# Side-chain swaps in a nanobody designed against a Burkholderiales transcriptional regulator

The target is a transcriptional regulator from Burkholderiales, possibly a single domain of it.

Target sequence: MKVGIATVEKYKARTMAIARGEYVPSADEPKAWFRSLETLAQVLSAKNRALLALIAETNPASLNELVEKAGRAKSNLSRTLRTMESYGLVHFEEGHRREIAPRVTYSGVELEMTFQ

Starting nanobody, numbered sequentially: QVQLVESGGGLVQAGGSLRLSCAASGFTVSDNNMWWYRQAPGKEREWVAAIMAAFGPTWYADSVKGRFTISRDNAKNTVYLQMNSLKPEDTAVYYCNVVIFYDDGDIRSYWGQGTQVTVSA

All structures and binding outcomes described here are computed predictions, not measurements.

## N33→K + S109→F

The binder's N33, in CDR1, hydrogen-bonds to target E85, while S109, in CDR3, grazes target I100. If the binder takes on both swaps, its predicted engagement is preserved, so the starting design remains the incumbent.

K33 forms a salt bridge with E85, and F109 packs against target F92, E93, E94 and I100. These gains may be offset elsewhere, as binder W35 loses its hydrogen bond to E85 and binder W59 leaves target A32 and Y87.

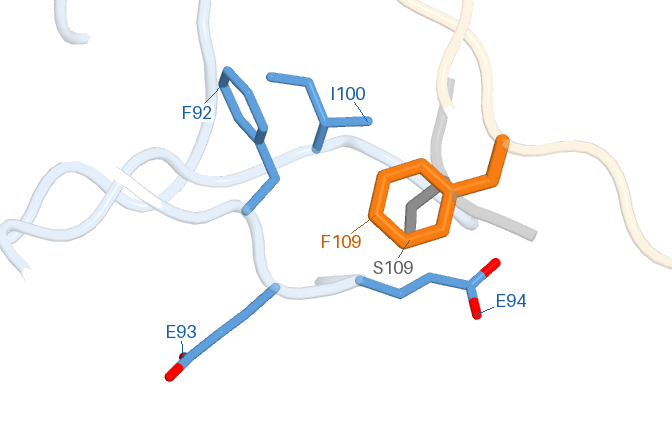
S109→F beside target F92, E93, E94 and I100, with the old side chain gray, the new one orange and the target's residues blue. Only one of the repeated predictions is pictured each time, with dashes for its possible hydrogen bonds; the text counts only contacts that most of the models share.

## F101→Y + S109→N

In CDR3, F101 rests against target L81, R82, E85 and F92, and S109 only skims I100. The predicted outcome for this pair, compared with the incumbent, is a gain, and both swaps are carried forward.

Y101 keeps the ring's packing and adds a hydrogen bond to E85. N109 hydrogen-bonds to the backbone of F92 and lies against I100. Adding polar bonds without sacrificing packing plausibly helps, though neither swap can be credited alone.

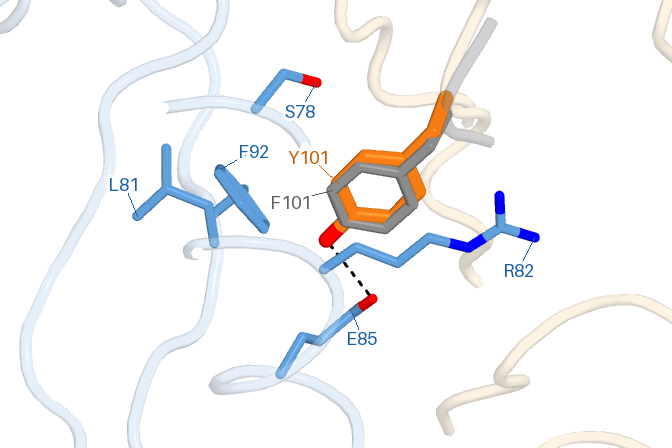
F101→Y among target S78, L81, R82, E85 and F92.

## Y101→Q + I107→F + N109→F

Besides Y101 and N109, this mutant alters CDR3's I107, which nestles among target L63, S78, L81, F92 and I100. In the presence of the three swaps, modelled binding appears greatly diminished.

No reliable pose emerges. F109 was tolerated earlier, so suspicion falls more on removing the ring at 101 or crowding the hydrophobic patch around 107.

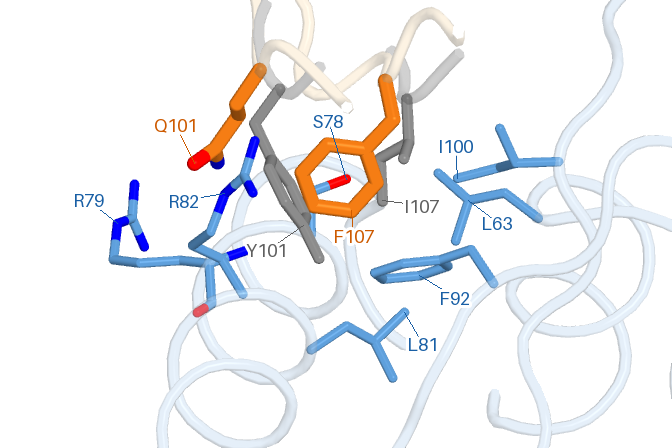
I107→F and Y101→Q near target L63, L81, R82, F92 and I100.

## D106→P

The binder's D106, in CDR3, makes a salt bridge with target K74. With proline here, engagement is expected to be impaired, and the incumbent stands.

The nanobody adopts a different pose, with P106 against target S86 and Y87. Proline removes the charge and restricts the backbone, either of which could unseat the loop.

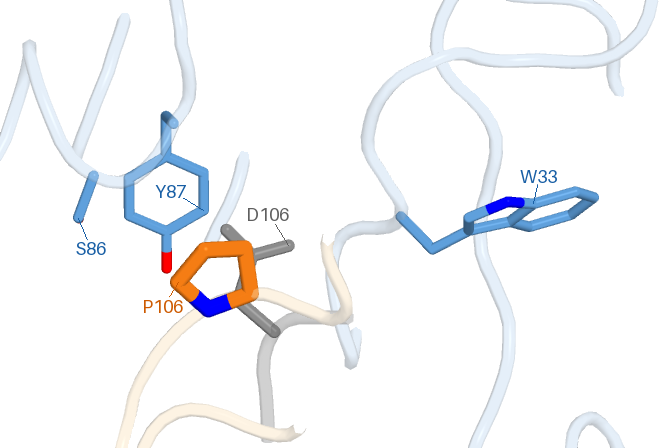
D106→P near target W33, S86 and Y87, with the old binder laid onto the new pose.

## D31→L + G56→R + N109→D

D31 in CDR1 and G56 in CDR2 brush target R82 and Y11, respectively, while N109 bonds to the F92 backbone. The computed outcome against the incumbent is a heavy loss.

The complex cannot be placed with confidence. Aspartate lacks asparagine's side-chain hydrogen-bond donor and brings negative charge near target E93 and E94, but the other swaps could be equally responsible.

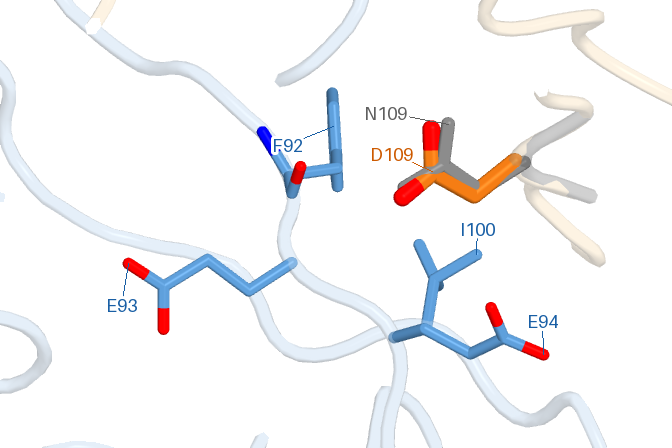
N109→D near target F92, E93, E94 and I100, with the mutant laid onto the earlier pose.

## F55→Y

F55, in CDR2, makes only glancing contact with target Y11. With tyrosine in its place, predicted binding appears unaffected, and the incumbent is retained.

Y55 holds no steady contact with the target, so its hydroxyl presumably has no partner in this pose.

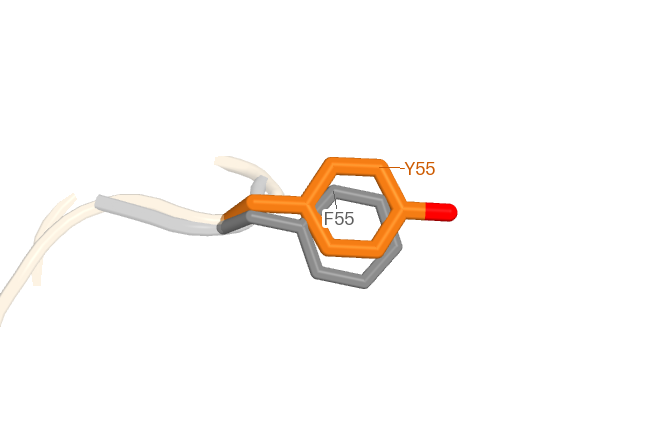
F55→Y, with no target residue close enough to be drawn.

## W59→D + N109→Y

CDR2's W59 hydrogen-bonds to the backbone of target K31 and packs against K31, A32, Y87 and G88. N109 contacts target F92 and I100. If the binder takes on these swaps, engagement is predicted to be severely impaired.

No dependable pose results. Because an aromatic residue was accommodated at 109 before, trading the broad indole for a small carboxylate is the likelier cause.

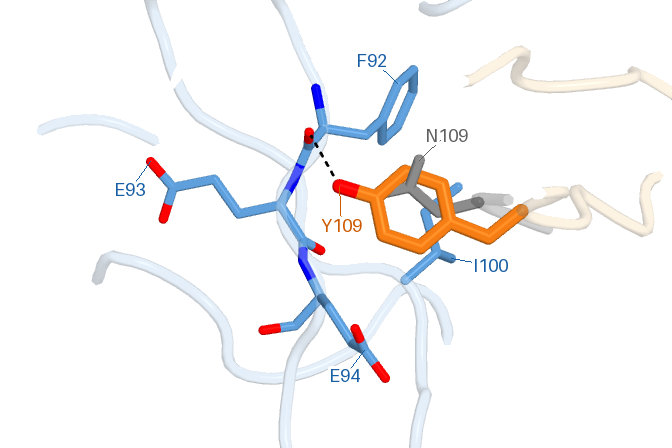
N109→Y beside target F92, E93, E94 and I100.

## F55→N + I107→N + R108→N

F55 and CDR3's R108 lightly touch target Y11 and I100, respectively, whereas I107 fills the patch around L63, L81 and F92. Relative to the incumbent, the modelled outcome is a large loss.

The pose becomes uncertain. I107 has the most packing to lose, and a polar amide probably suits its hydrophobic surroundings poorly, although that swap is not isolated.

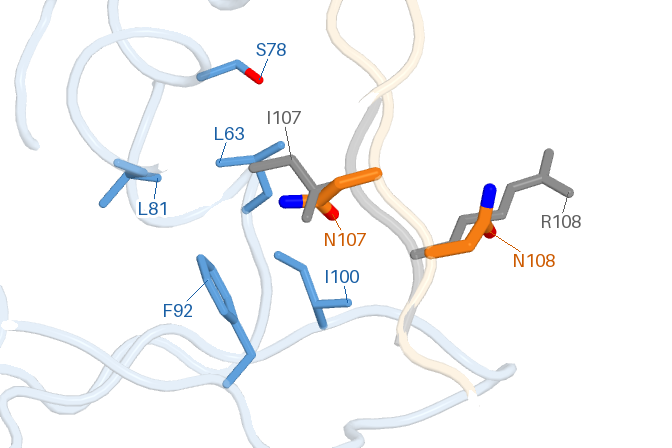
I107→N and R108→N near target L63, L81, F92 and I100, with the mutant laid onto the earlier pose.

## F55→L

The incumbent's F55 sits at the fringe of target Y11. In the presence of leucine, computed binding appears essentially unchanged, and the swap is not kept.

L55 makes a backbone hydrogen bond to Y11 and leans on target K12, while binder W47 reaches target H91. These added contacts do not translate into a predicted benefit.

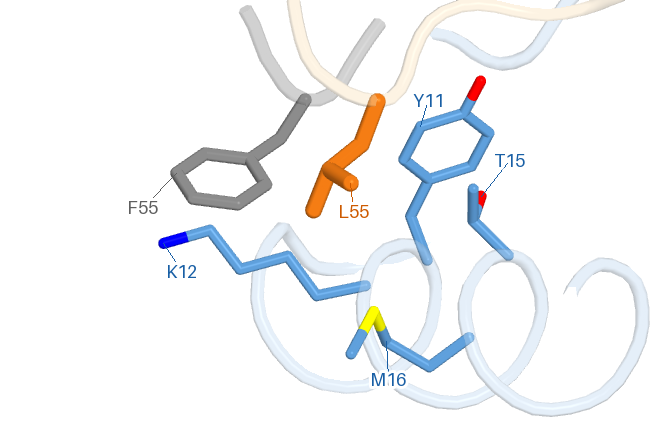
F55→L beside target Y11, K12, T15 and M16.

## N33→S + G105→N

N33 hydrogen-bonds to target E85 and S86, and CDR3's G105 makes a backbone hydrogen bond to target S78. With both replaced, engagement is expected to be badly impaired.

No convincing pose is found. Serine may be too short to bridge the same partners, or the close approach to S78 may need glycine's small size and flexibility.

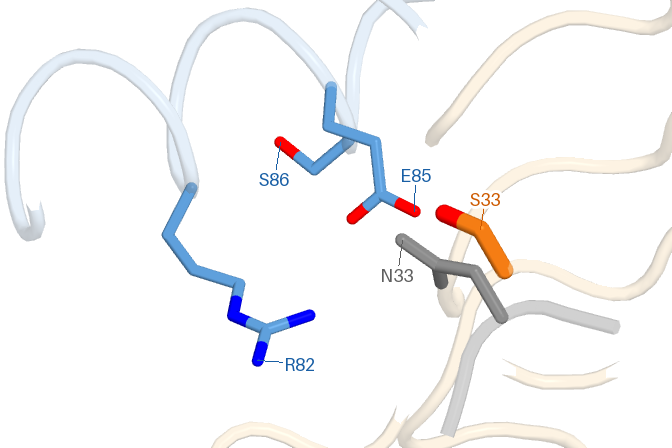
N33→S near target R82, E85 and S86.

## D31→N + G105→N + I107→Y

D31 skims target R82, G105 bonds to S78, and I107 occupies the neighboring hydrophobic patch. The predicted outcome, measured against the incumbent, is a steep loss.

The binder has no trustworthy placement. Both CDR3 swaps add bulk where the loop lies close to the target, so crowding is a reasonable, unproven explanation.

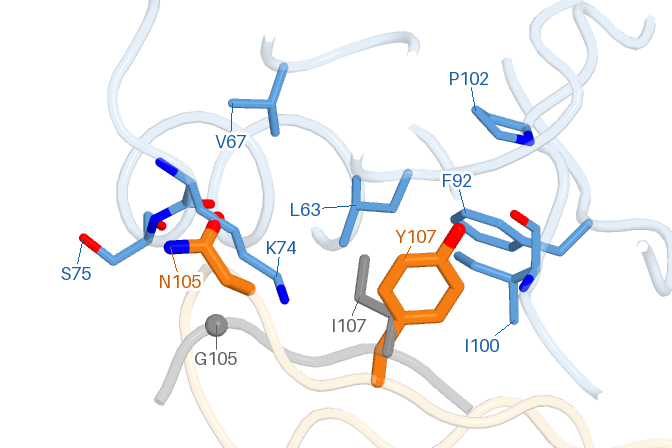
I107→Y and G105→N near target L63, K74, S75, F92 and I100, with the mutant laid onto the earlier pose.

## P57→F

P57, in CDR2, lies against target Y11. In the presence of phenylalanine, modelled binding appears enhanced, and this mutant becomes the incumbent.

F57 still packs against Y11, but its neighbors adjust. Binder F55 reaches target V8 and binder T58 makes a backbone hydrogen bond to Y11, while W59 releases target A32 and Y87. Removing proline may let CDR2 settle better against the helix bearing V8 and Y11.

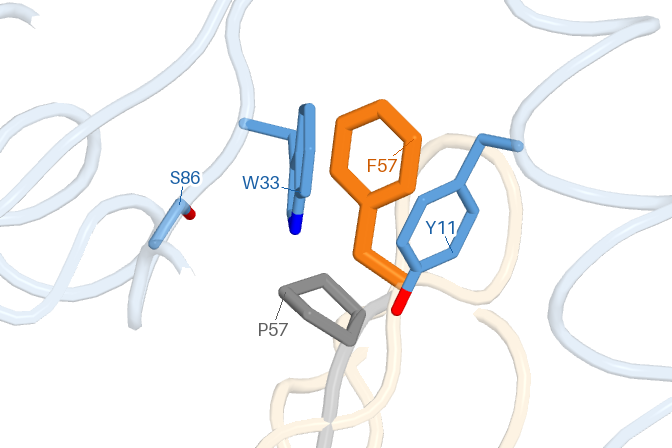
P57→F with target Y11, W33 and S86.

## A53→V + F55→Y

CDR2's A53 has no steady target contact, and F55 now rests on target V8 and R35. If the binder takes on this pair, engagement will likely be preserved, so the incumbent stays.

V53 likewise finds no lasting partner, and Y55 repeats the phenylalanine's packing. Although W59 regains target A32 and Y87, the new side chains seem to add little.

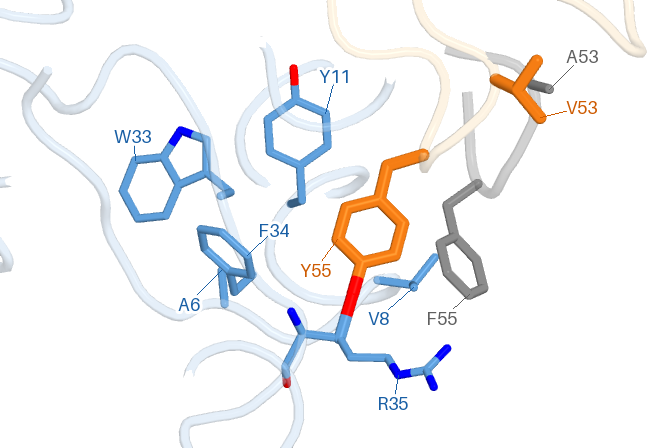
F55→Y and A53→V near target V8, Y11, W33 and R35.

## A53→V + A54→H + F55→Y

Like A53, the adjacent A54 has no persistent contact, while F55 meets target V8 and R35. The computed outcome against the incumbent is a wash, and none of the swaps is retained.

H54 packs against target Y87, Y55 adds a hydrogen bond to R35, and W59 recovers target A32. The contacts do not explain the lack of a predicted gain.

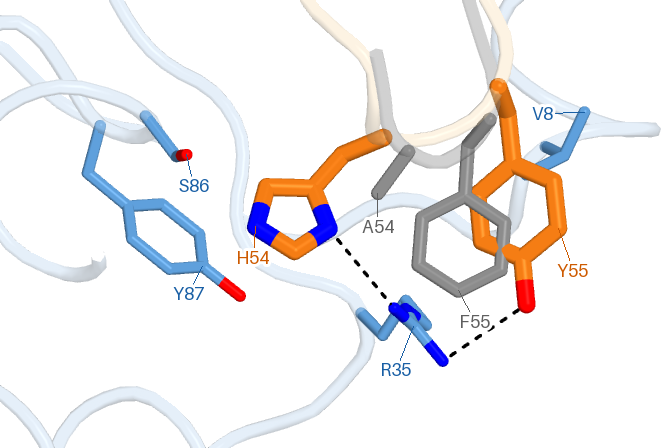
F55→Y and A54→H near target V8, R35, S86 and Y87.

## M52→L + A54→H + F57→T

Within CDR2, M52 packs against target S86, A54 lacks a steady partner, and F57 lies on target Y11. In the presence of these swaps, predicted binding appears greatly enhanced, and all three enter the incumbent.

H54 hydrogen-bonds to S86 and packs against S86 and Y87, while L52 and T57 touch the target only lightly. Binder F55 gains target W33 and F34, and binder N33 trades its S86 bond for one to the E85 backbone. The hydrogen bonds from binder W35 and T58 disappear.

Since H54 brought no predicted gain in the previous combination, the smaller residues at 52 and 57 may let the loop reseat, with histidine and F55 fitting more closely.

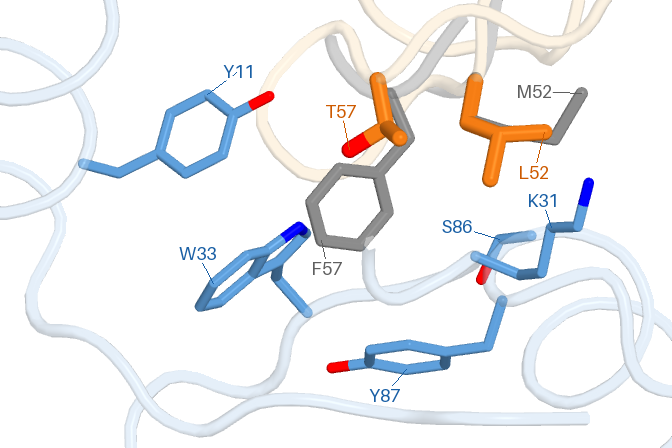
F57→T and M52→L near target Y11, K31, W33, S86 and Y87, with the old binder laid onto the new pose.

## N33→H + D104→G

N33 now bonds to both the side chain and backbone of target E85, while CDR3's D104 grazes target K74 and S75. With these swaps, engagement is expected to be sharply impaired.

No pose is well supported. A rigid imidazole may fail to reproduce the paired bonds, though glycine could also loosen CDR3.

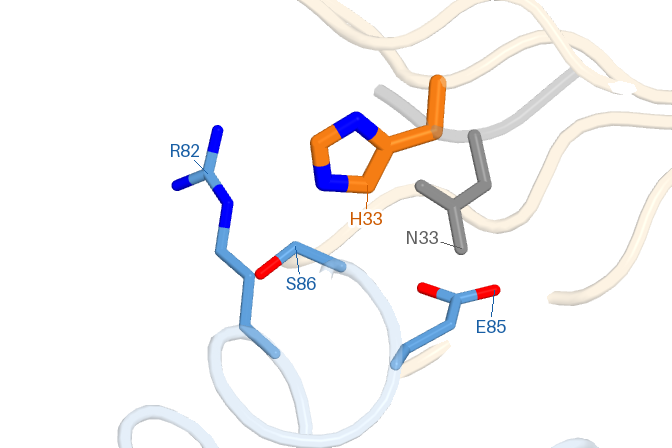
N33→H beside target R82, E85 and S86.

## N33→H + Y101→S

N33 and Y101 both hydrogen-bond to target E85, and Y101 also covers L81, R82 and F92. Compared with the incumbent, the modelled outcome is a major loss.

The pose is again unresolved. Disturbing two partners of E85 while removing an aromatic ring is a plausible cause, but their shares cannot be separated.

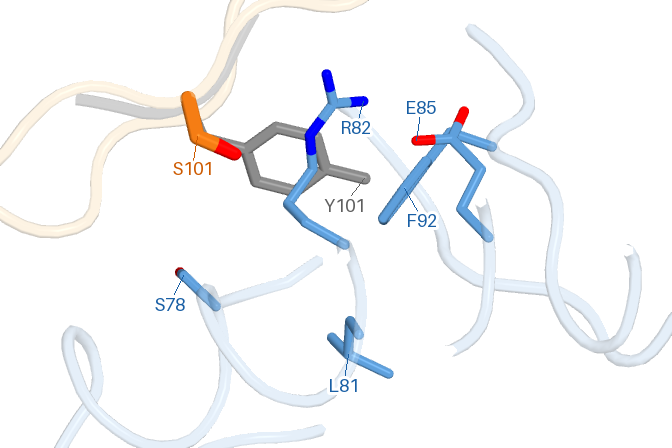
Y101→S among target S78, L81, R82, E85 and F92.

## A53→V + F55→Y

A53 now brushes target S86, and F55 sits among target V8, Y11, W33, F34 and R35. In the presence of this pair, computed binding appears enhanced, and both swaps are kept.

V53 remains marginal, but Y55 hydrogen-bonds to the backbone of target A6 and V8 while keeping most of the ring's packing. Binder W59 also gains target Y106. The same pair was neutral earlier, which suggests that the remodelled CDR2 now brings the hydroxyl within reach of these backbone partners.

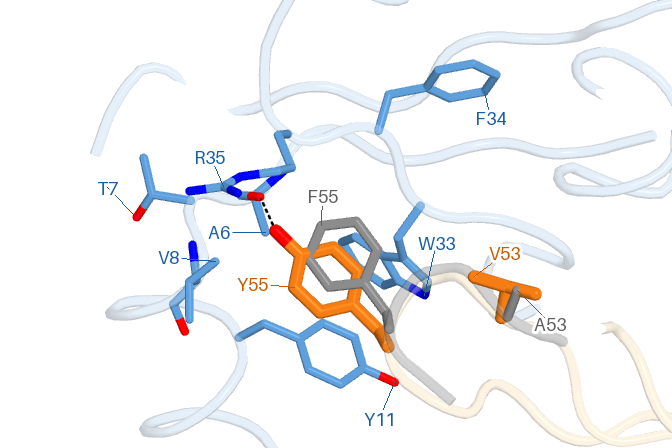
F55→Y and A53→V near target A6, V8, Y11, W33 and R35.

## What the target asks of a binder

This last incumbent is the best design overall, with a confidently modelled interface and predicted binding far better than at the start. It carries M52→L, A53→V, A54→H, F55→Y, P57→T, F101→Y and S109→N.

Final sequence: QVQLVESGGGLVQAGGSLRLSCAASGFTVSDNNMWWYRQAPGKEREWVAAILVHYGTTWYADSVKGRFTISRDNAKNTVYLQMNSLKPEDTAVYYCNVVIYYDDGDIRNYWGQGTQVTVSA

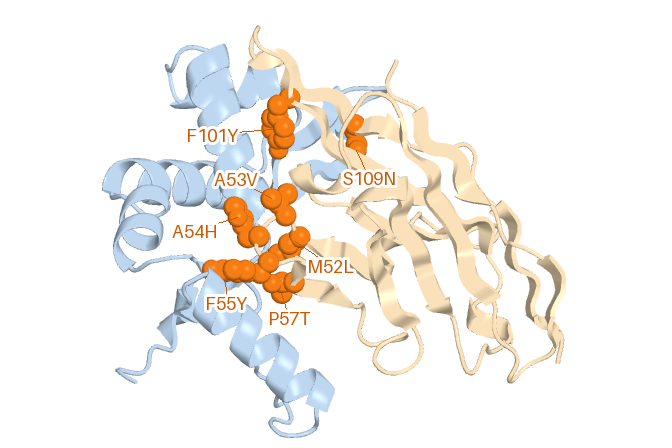
The whole final complex, with the target pale blue, the binder pale orange and the side chains that differ from the start as orange spheres.

The predictions favor a CDR3 that covers the target's hydrophobic patch around L63, L81, F92 and I100, using aliphatic V99 and I107 and aromatic Y101, with glycine at 105 beside target S78. Target E85 is well served by hydrogen-bond donors, here binder N33 and Y101.

In CDR2, they favor histidine at 54 against target S86 and Y87, tyrosine at 55 reaching the backbone of target A6 and V8, and tryptophan at 59 across target K31 and G88. The swaps at 54 and 55 accompany predicted gains only alongside L52 and T57, so the loop is best treated as a unit.

The predictions argue against proline at 106. Less certainly, since these swaps appear only in combination, they disfavor aromatic or polar residues at 107, asparagine at 105, serine or histidine at 33, and losing the rings at 59 and 101.